# Reading mutations in a minibinder against a DUF1631 family protein

The target is a DUF1631 family protein from Burkholderiales.

Target sequence: MTGLDPASQLAALIRVQVSSLRRRQATGPGIGRRQEPAPAAPAGSPDLATVVAQRIRSVARDDPQRERKAFRIFLETVLLSELGQELVGDPAFVLMVDHVQGQMESDPDLAKAAGDASRLLLKSADGAD

Starting binder: MPSEKEQIIVLLKFKKEYYKIMLNILEDKNHKIYKLIDDFLARISPSPKDKEEKIERLIKRFKKKIKKLEKLLN

Here is the predicted structure of the unmutated complex.
């Protein structure tokens, strides 16, 4: 069975999000590096960047937990990339995500890092509007 | 507006902490989340031996990724 490397899937997702954000901003003074266009969706694979962005955009912009929900969506994506897409339908999925999120939120340094990352994800999703 | 380098650093720090949490779970068989991961992997594995090999591979892979991320974040 030819499986995609979960770390490569996550890196590709992050790179697509960063490239999309920079392309929209690249009309500026040109902190230009060569932008790789997003590749055509891999055969038989969903576009994880689109899925993450769509899920984040469904969170109301004035939701007081918007950052936390975006963080959860990102953690879900990471978990699926490492354990496999079949986890999506597994009843343990929510419990695994809840635990990881809770552990990160219980540490002030991790919670700060999670907040910073969540704001980047929100900016990327909102920029796609 | 954060630069591309700053955005990557933030997400790599996230990724490192994710792997550390998951590694702690995988190395503690009494952890309640370990049982959830073990049961899930058993459901998608063709045999108990294949499941155990997946767990060992995950542990080795996570240790390697943490080490690489620590080097990158220096």

Every structure and outcome here is a computed prediction, and none has been checked by experiment.

## L11I, F14Y and R43N

In the binder's first helix, L11 touches target I14 and A117, while F14 nestles among target F71, F74, M104, A113, A114 and A117. In its second helix, R43 forms a salt bridge with target D90. What happens when L11I, F14Y and R43N are made together?

Prediction: The mutant ranks worse than the starting design, which remains the incumbent, the best design so far. I11 touches target L10, A117 and L120, Y14 trades the target alanines for L75, and N43 has no steady partner. A hydroxyl in a greasy pocket and a lost salt bridge are both plausible costs, but their effects cannot be separated.

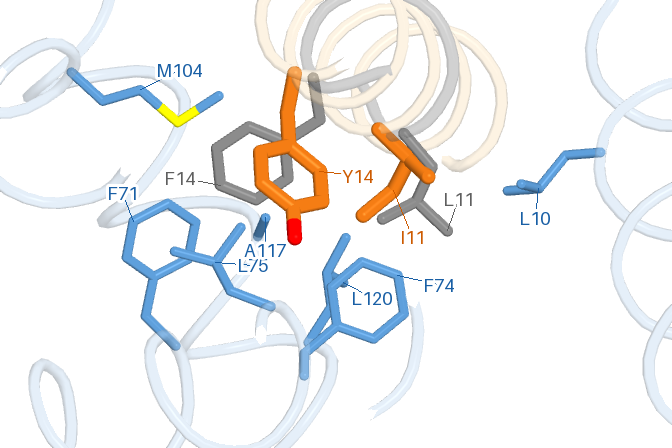
F14Y and L11I near target L10, F71, F74 and A117, with old side chains gray, new ones orange and target residues blue. Only one of the repeated predictions is pictured each time, with dashes for its possible hydrogen bonds; only those that persist from model to model count as bonds in the text.

## F14V

Binder F14 holds its large ring between the target's phenylalanines and alanines. How does F14V, on its own, compare?

Prediction: It ranks better and becomes the incumbent. V14 keeps target F71 and A113 as partners, and the pose shifts: binder V10 reaches target A113, and binder Y18 hydrogen-bonds to the backbone of target L75. The smaller hydrophobic side chain probably lets the helix settle more comfortably.

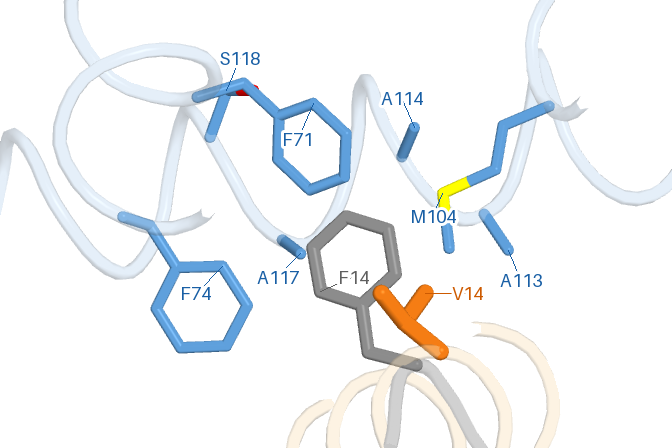
F14V among target F71, F74, M104, A113, A114 and A117.

## Y18K

One turn along the helix, binder Y18 lies against target L75, V78, V100 and M104, besides making that backbone hydrogen bond. What does Y18K do?

Prediction: This mutant is far less likely to bind, by the model. K18 retains only target V78, the pose moves, and binder I33 loses target M96. A charged amine is presumably a poor match for so hydrophobic a patch.

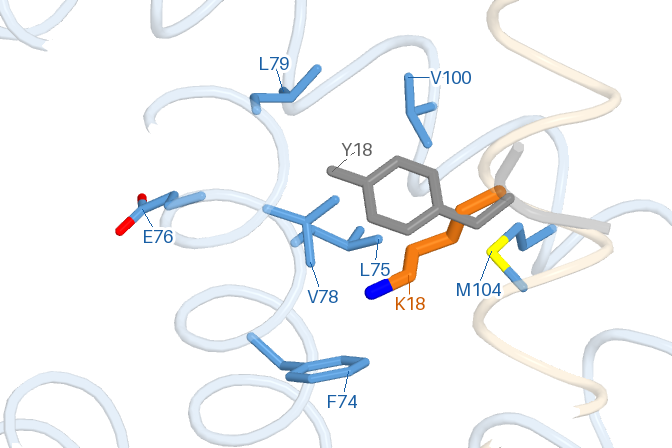
Y18K beside target L75, V78, V100 and M104.

## V14S

The incumbent's V14 rests against target F71 and A113. How does V14S, which makes it smaller and polar, fare?

Prediction: It scores far below the incumbent. S14 only grazes the pocket, and binder Y18 loses both its packing and its hydrogen bond with target L75. In this background, valine's nonpolar bulk seems to help hold the helix in place.

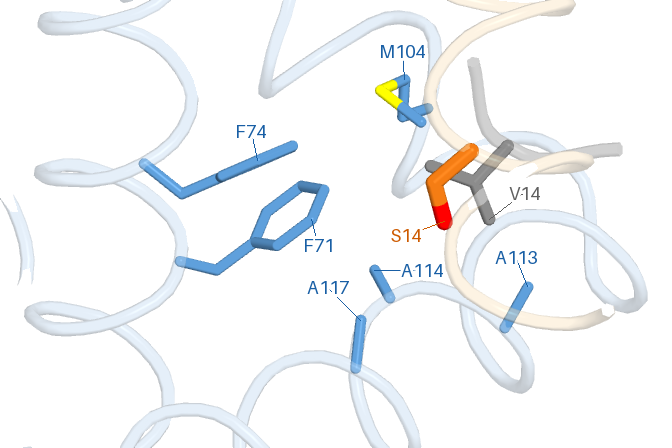
V14S with target F71, F74, M104 and A113.

## I8A

Binder I8 belongs to the first helix and has no steady contact with the target. What follows from trimming it with I8A?

Prediction: The mutation is predicted to be neutral and is not kept. A8 also lacks a partner, while binder V10 exchanges target A113 for L120. The side chain at position 8 appears to contribute little.

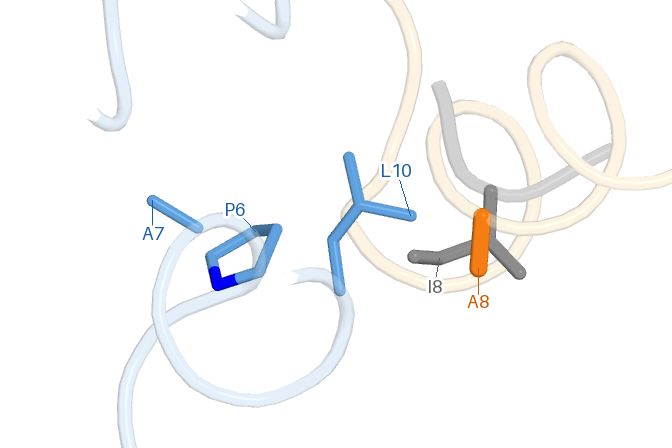
I8A with target P6, A7 and L10.

## L11Q

In the incumbent, binder L11 leans on target L10. Where does L11Q, a polar replacement of similar size, rank?

Prediction: It ranks worse, so leucine stays. Q11 touches target A117 instead, and binder I33 loses target M96. The amide probably gives up favorable contact with water without finding a hydrogen-bond partner on this nonpolar surface.

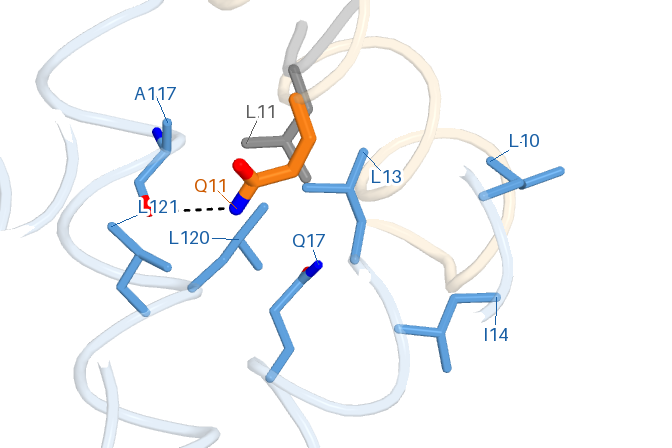
L11Q near target L10, I14, A117 and L120.

## V10G

Binder V10 sits against target A113 and D116, where two helices meet. What is the effect of removing its side chain with V10G?

Prediction: The mutant scores far above the incumbent and replaces it, so F14V and V10G now go forward. G10 merely brushes target A113, D116 and A117, but binder P2 gains target D116 and R119, and binder Q7 also reaches D116. Glycine usually destabilizes a helix, yet here the space it leaves may let the binder's N-terminal end draw closer.

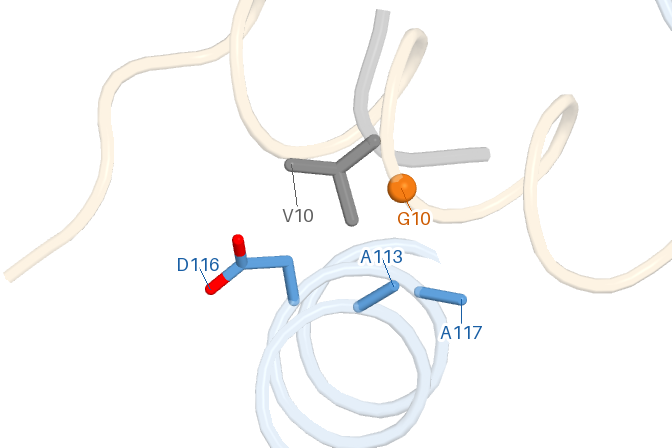
V10G opposite target A113, D116 and A117.

## G10H, K32L and F40V

Binder G10 skims target A113, D116 and A117. In the binder's second helix, K32 lightly touches target H99, and F40 covers target E86, L87 and D90. How do G10H, K32L and F40V perform together?

Prediction: The combination is predicted to be strongly deleterious. H10 hydrogen-bonds to target D116, but binder P2, Q7 and K13 lose target R119, D116 and A113, respectively. L32 has no steady partner, and V40 touches target L87 and M96. Renewed bulk at position 10 or the missing ring at 40 could be responsible. A new hydrogen bond does not guarantee a better interface.

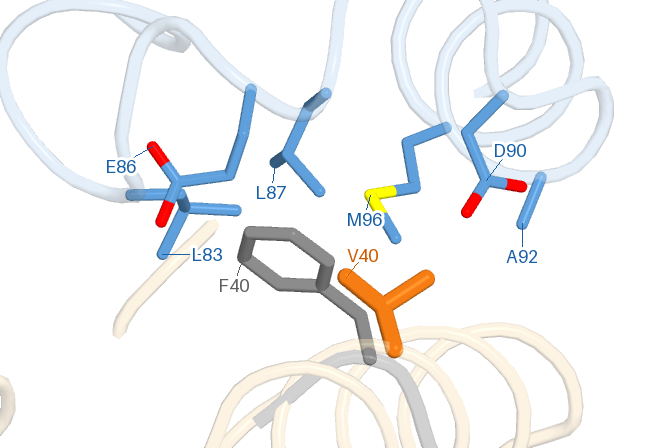
F40V near target E86, L87, D90 and M96.

## I33A

Binder I33, early in the second helix, contacts target H99. What does shortening it through I33A bring?

Prediction: The ranking is about the same, and the incumbent stands. A33 makes only glancing contact with target M96 and H99. Binder H31 loses target H99 while binder L36 gains target M96, so nearby packing may compensate.

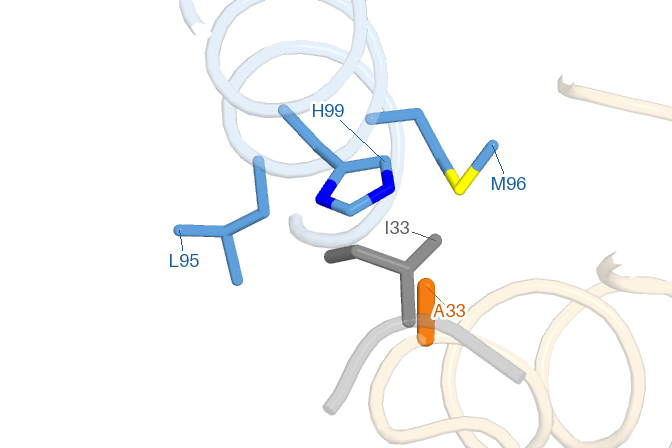
I33A beside target L95, M96 and H99.

## K13H, Y18F and F40L

Binder K13 touches target A113, Y18 occupies its hydrophobic patch with a hydrogen bond to target L75, and F40 lies over target E86, L87 and D90. What comes of combining K13H, Y18F and F40L?

Prediction: This mutant ranks far worse. H13 touches target L110 and A113, F18 meets target V78, L79 and V100 without the hydrogen bond, and L40 contacts target L87, D90, A92 and M96. Binder M22 gains target L79, while binder K15 loses target F74. Losing the hydroxyl at 18 or the ring at 40 might matter, but the contacts do not single out a cause.

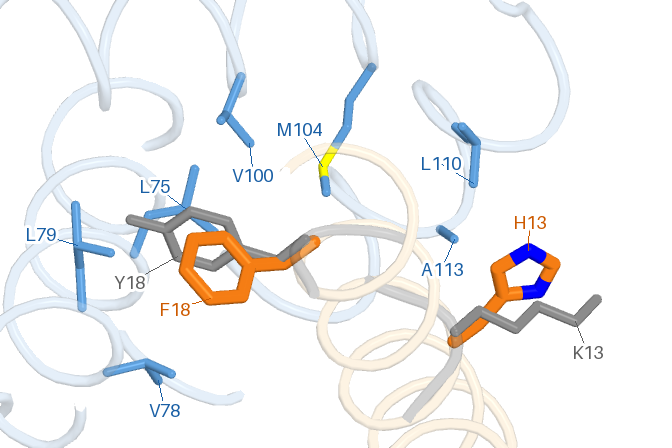
Y18F and K13H with target L75, V78, L79, V100, L110 and A113.

## K15N

Binder K15 lays its long side chain against target F74. How does the shorter, uncharged K15N compare?

Prediction: It scores level with the incumbent and is not carried forward. N15 hydrogen-bonds to target Q17 instead, apparently exchanging one modest interaction for another.

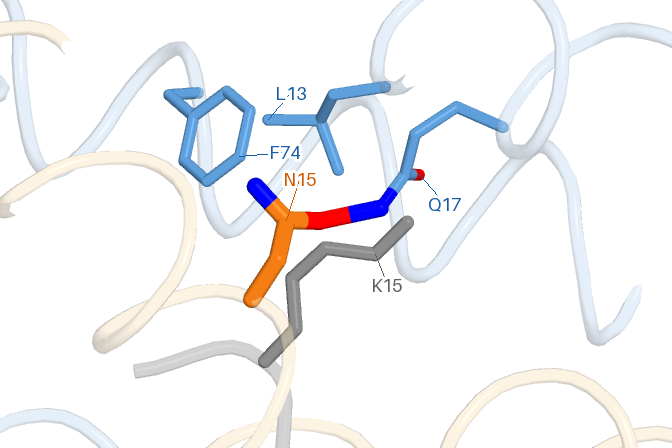
K15N near target L13, Q17 and F74.

## Y18I

Binder Y18 offers its ring to target L75, V78, V100 and M104, and a hydrogen bond to the L75 backbone. What happens with the branched, aliphatic Y18I?

Prediction: By the model, the mutant is about as likely to bind, and tyrosine is retained. I18 touches target L75, and binder M22 picks up target L79. Set beside Y18K, this suggests that hydrophobic character matters more here than the ring or its hydrogen bond.

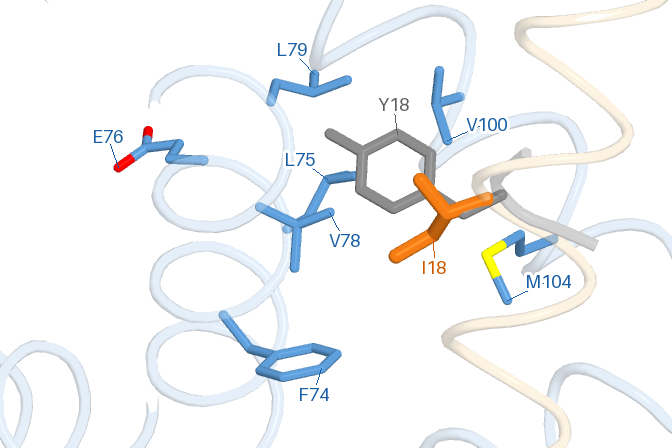
Y18I among target L75, V78, L79, V100 and M104.

## P46K

Binder P46 lies in the loop between the second and third helices, with no steady target partner. What effect does P46K have?

Prediction: It is predicted to be neutral, leaving the incumbent in place. K46 finds no partner either, probably because the loop lies away from the target.

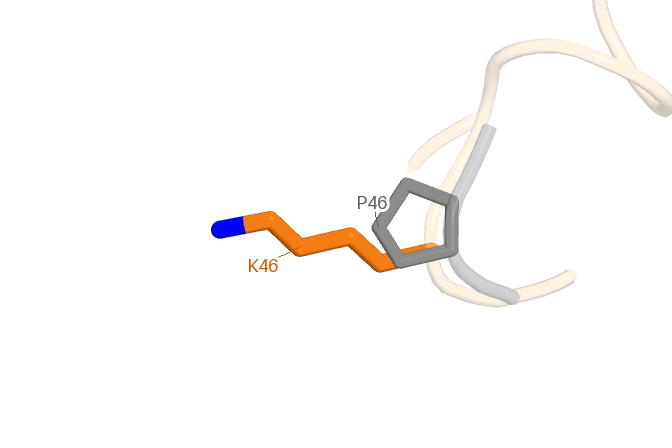
P46K in the binder loop, with no target residue close enough to be drawn.

## V14S with G10 in place

With glycine at position 10, binder V14 contacts target F71, M104, A113 and A114. How does V14S fare in this setting?

Prediction: This time it ranks about the same, and valine stays. S14 keeps target F71 as the pose shifts. Binder Y18 lets go of target L75 and V100 and joins binder M22 on target L79, while binder I8 reaches target Q17. The room left by glycine may permit another seating of the helix, which would explain why the same mutation was so costly before.

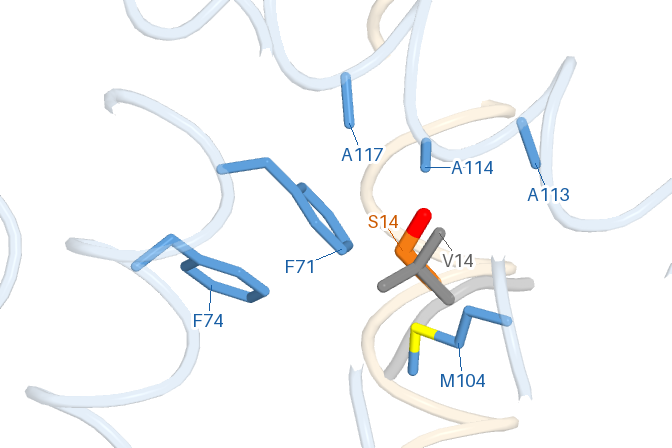
V14S surrounded by target F71, M104, A113 and A114.

## M1S, E17G and F40Y

Binder M1 just reaches target R119, E17 in the first helix rests on target M104 and L110, and F40 contacts target E86, L87 and D90. Where do M1S, E17G and F40Y together place the mutant?

Prediction: It scores above the incumbent, and all three mutations are carried forward. Y40 keeps the ring's contacts, adds target L83, and hydrogen-bonds to the backbone of target L83 and L87. S1 and G17 make only faint contact. Binder Y18 moves from target L75 to L79, which binder M22 also gains, and binder I21 loses target V100. The new hydroxyl is an appealing explanation, though no mutant isolates it.

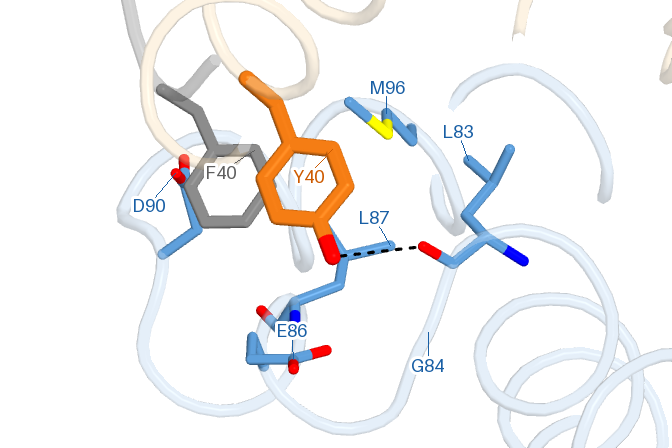
F40Y against target L83, E86, L87 and D90.

## G10W

Binder G10 still makes scant contact with target A113, D116 and A117. What happens when G10W puts the largest side chain there?

Prediction: The mutant is less likely to bind, by the model. W10 touches target D116 and binder I21 regains target V100, but binder P2 and Q7 lose the contacts that came with glycine. The ring probably props the N-terminal end away from the target.

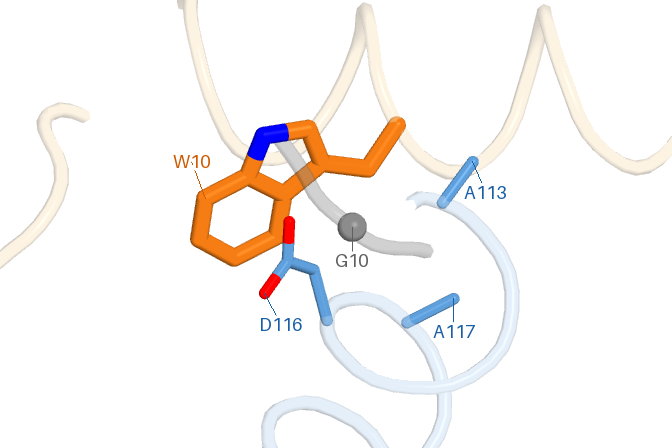
G10W facing target A113, D116 and A117.

## P2Y, L58M and K65H

Binder P2 touches target D116 and R119. In the binder's third helix, L58 meets target L83, and K65 forms a salt bridge with target E82. How do P2Y, L58M and K65H change the ranking?

Prediction: It hardly moves, and the incumbent is kept. M58 holds on to target L83, whereas Y2 and H65 have no steady partners. Binder Y19 loses its packing with target E82, and binder R61 its hydrogen bond to that residue's backbone. New contacts from binder I21 and I37 to target V100 and L83, respectively, may offset these losses.

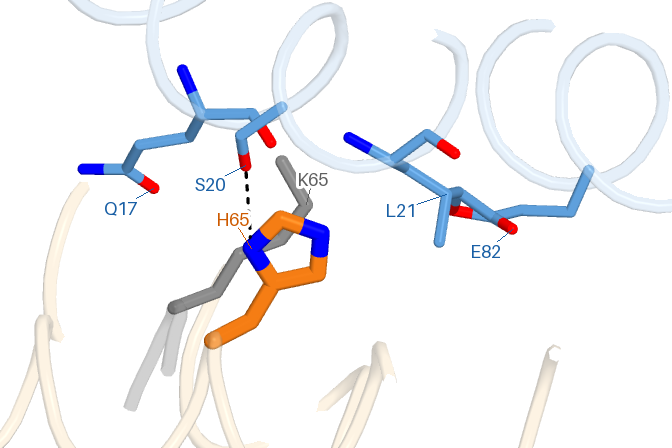
K65H with target Q17, S20, L21 and E82.

## The design with M1S, V10G, F14V, E17G and F40Y

The last incumbent is the best design overall. It ranks far better than the start, and its interface is predicted with confidence.

Final binder: SPSEKEQIIGLLKVKKGYYKIMLNILEDKNHKIYKLIDDYLARISPSPKDKEEKIERLIKRFKKKIKKLEKLLN

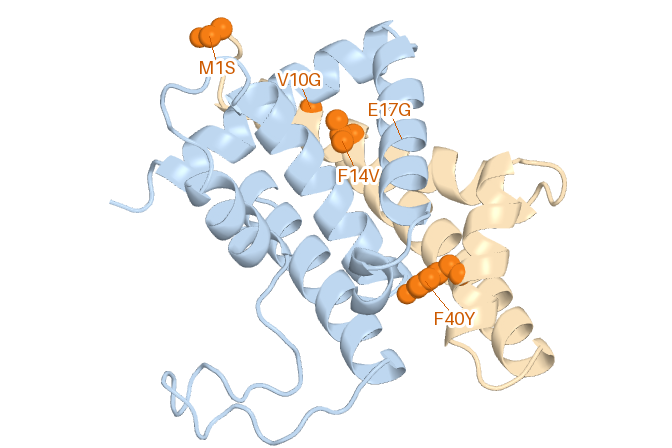
The whole final complex, with the target pale blue, the binder pale orange and side chains that differ from the start as orange spheres.

## What this target wants from a binder

The predictions favor a first helix that presents a hydrophobic face through L11, V14 and Y18 to the target surface around F71, F74, V78, M104 and A117. Valine is preferred to phenylalanine at binder position 14, while 18 accepts tyrosine or isoleucine. Position 10, opposite target A113 and D116, does best as glycine.

On the second helix, the favored design uses Y40 to combine packing with hydrogen bonds to the backbone of target L83 and L87, although its benefit is seen only alongside other mutations. Binder R43 pairs with target D90, and binder Y19, R61 and K65 surround target E82. None of these polar contacts is tested alone, and the K65 bridge appears dispensable in one combination.

The predictions argue against bulk at binder position 10, glutamine at 11 and lysine at 18, and more tentatively against aliphatic residues at 40. Serine at 14 is tolerated only in the G10 background, so a compact hydrophobic side chain is the safer predicted choice there.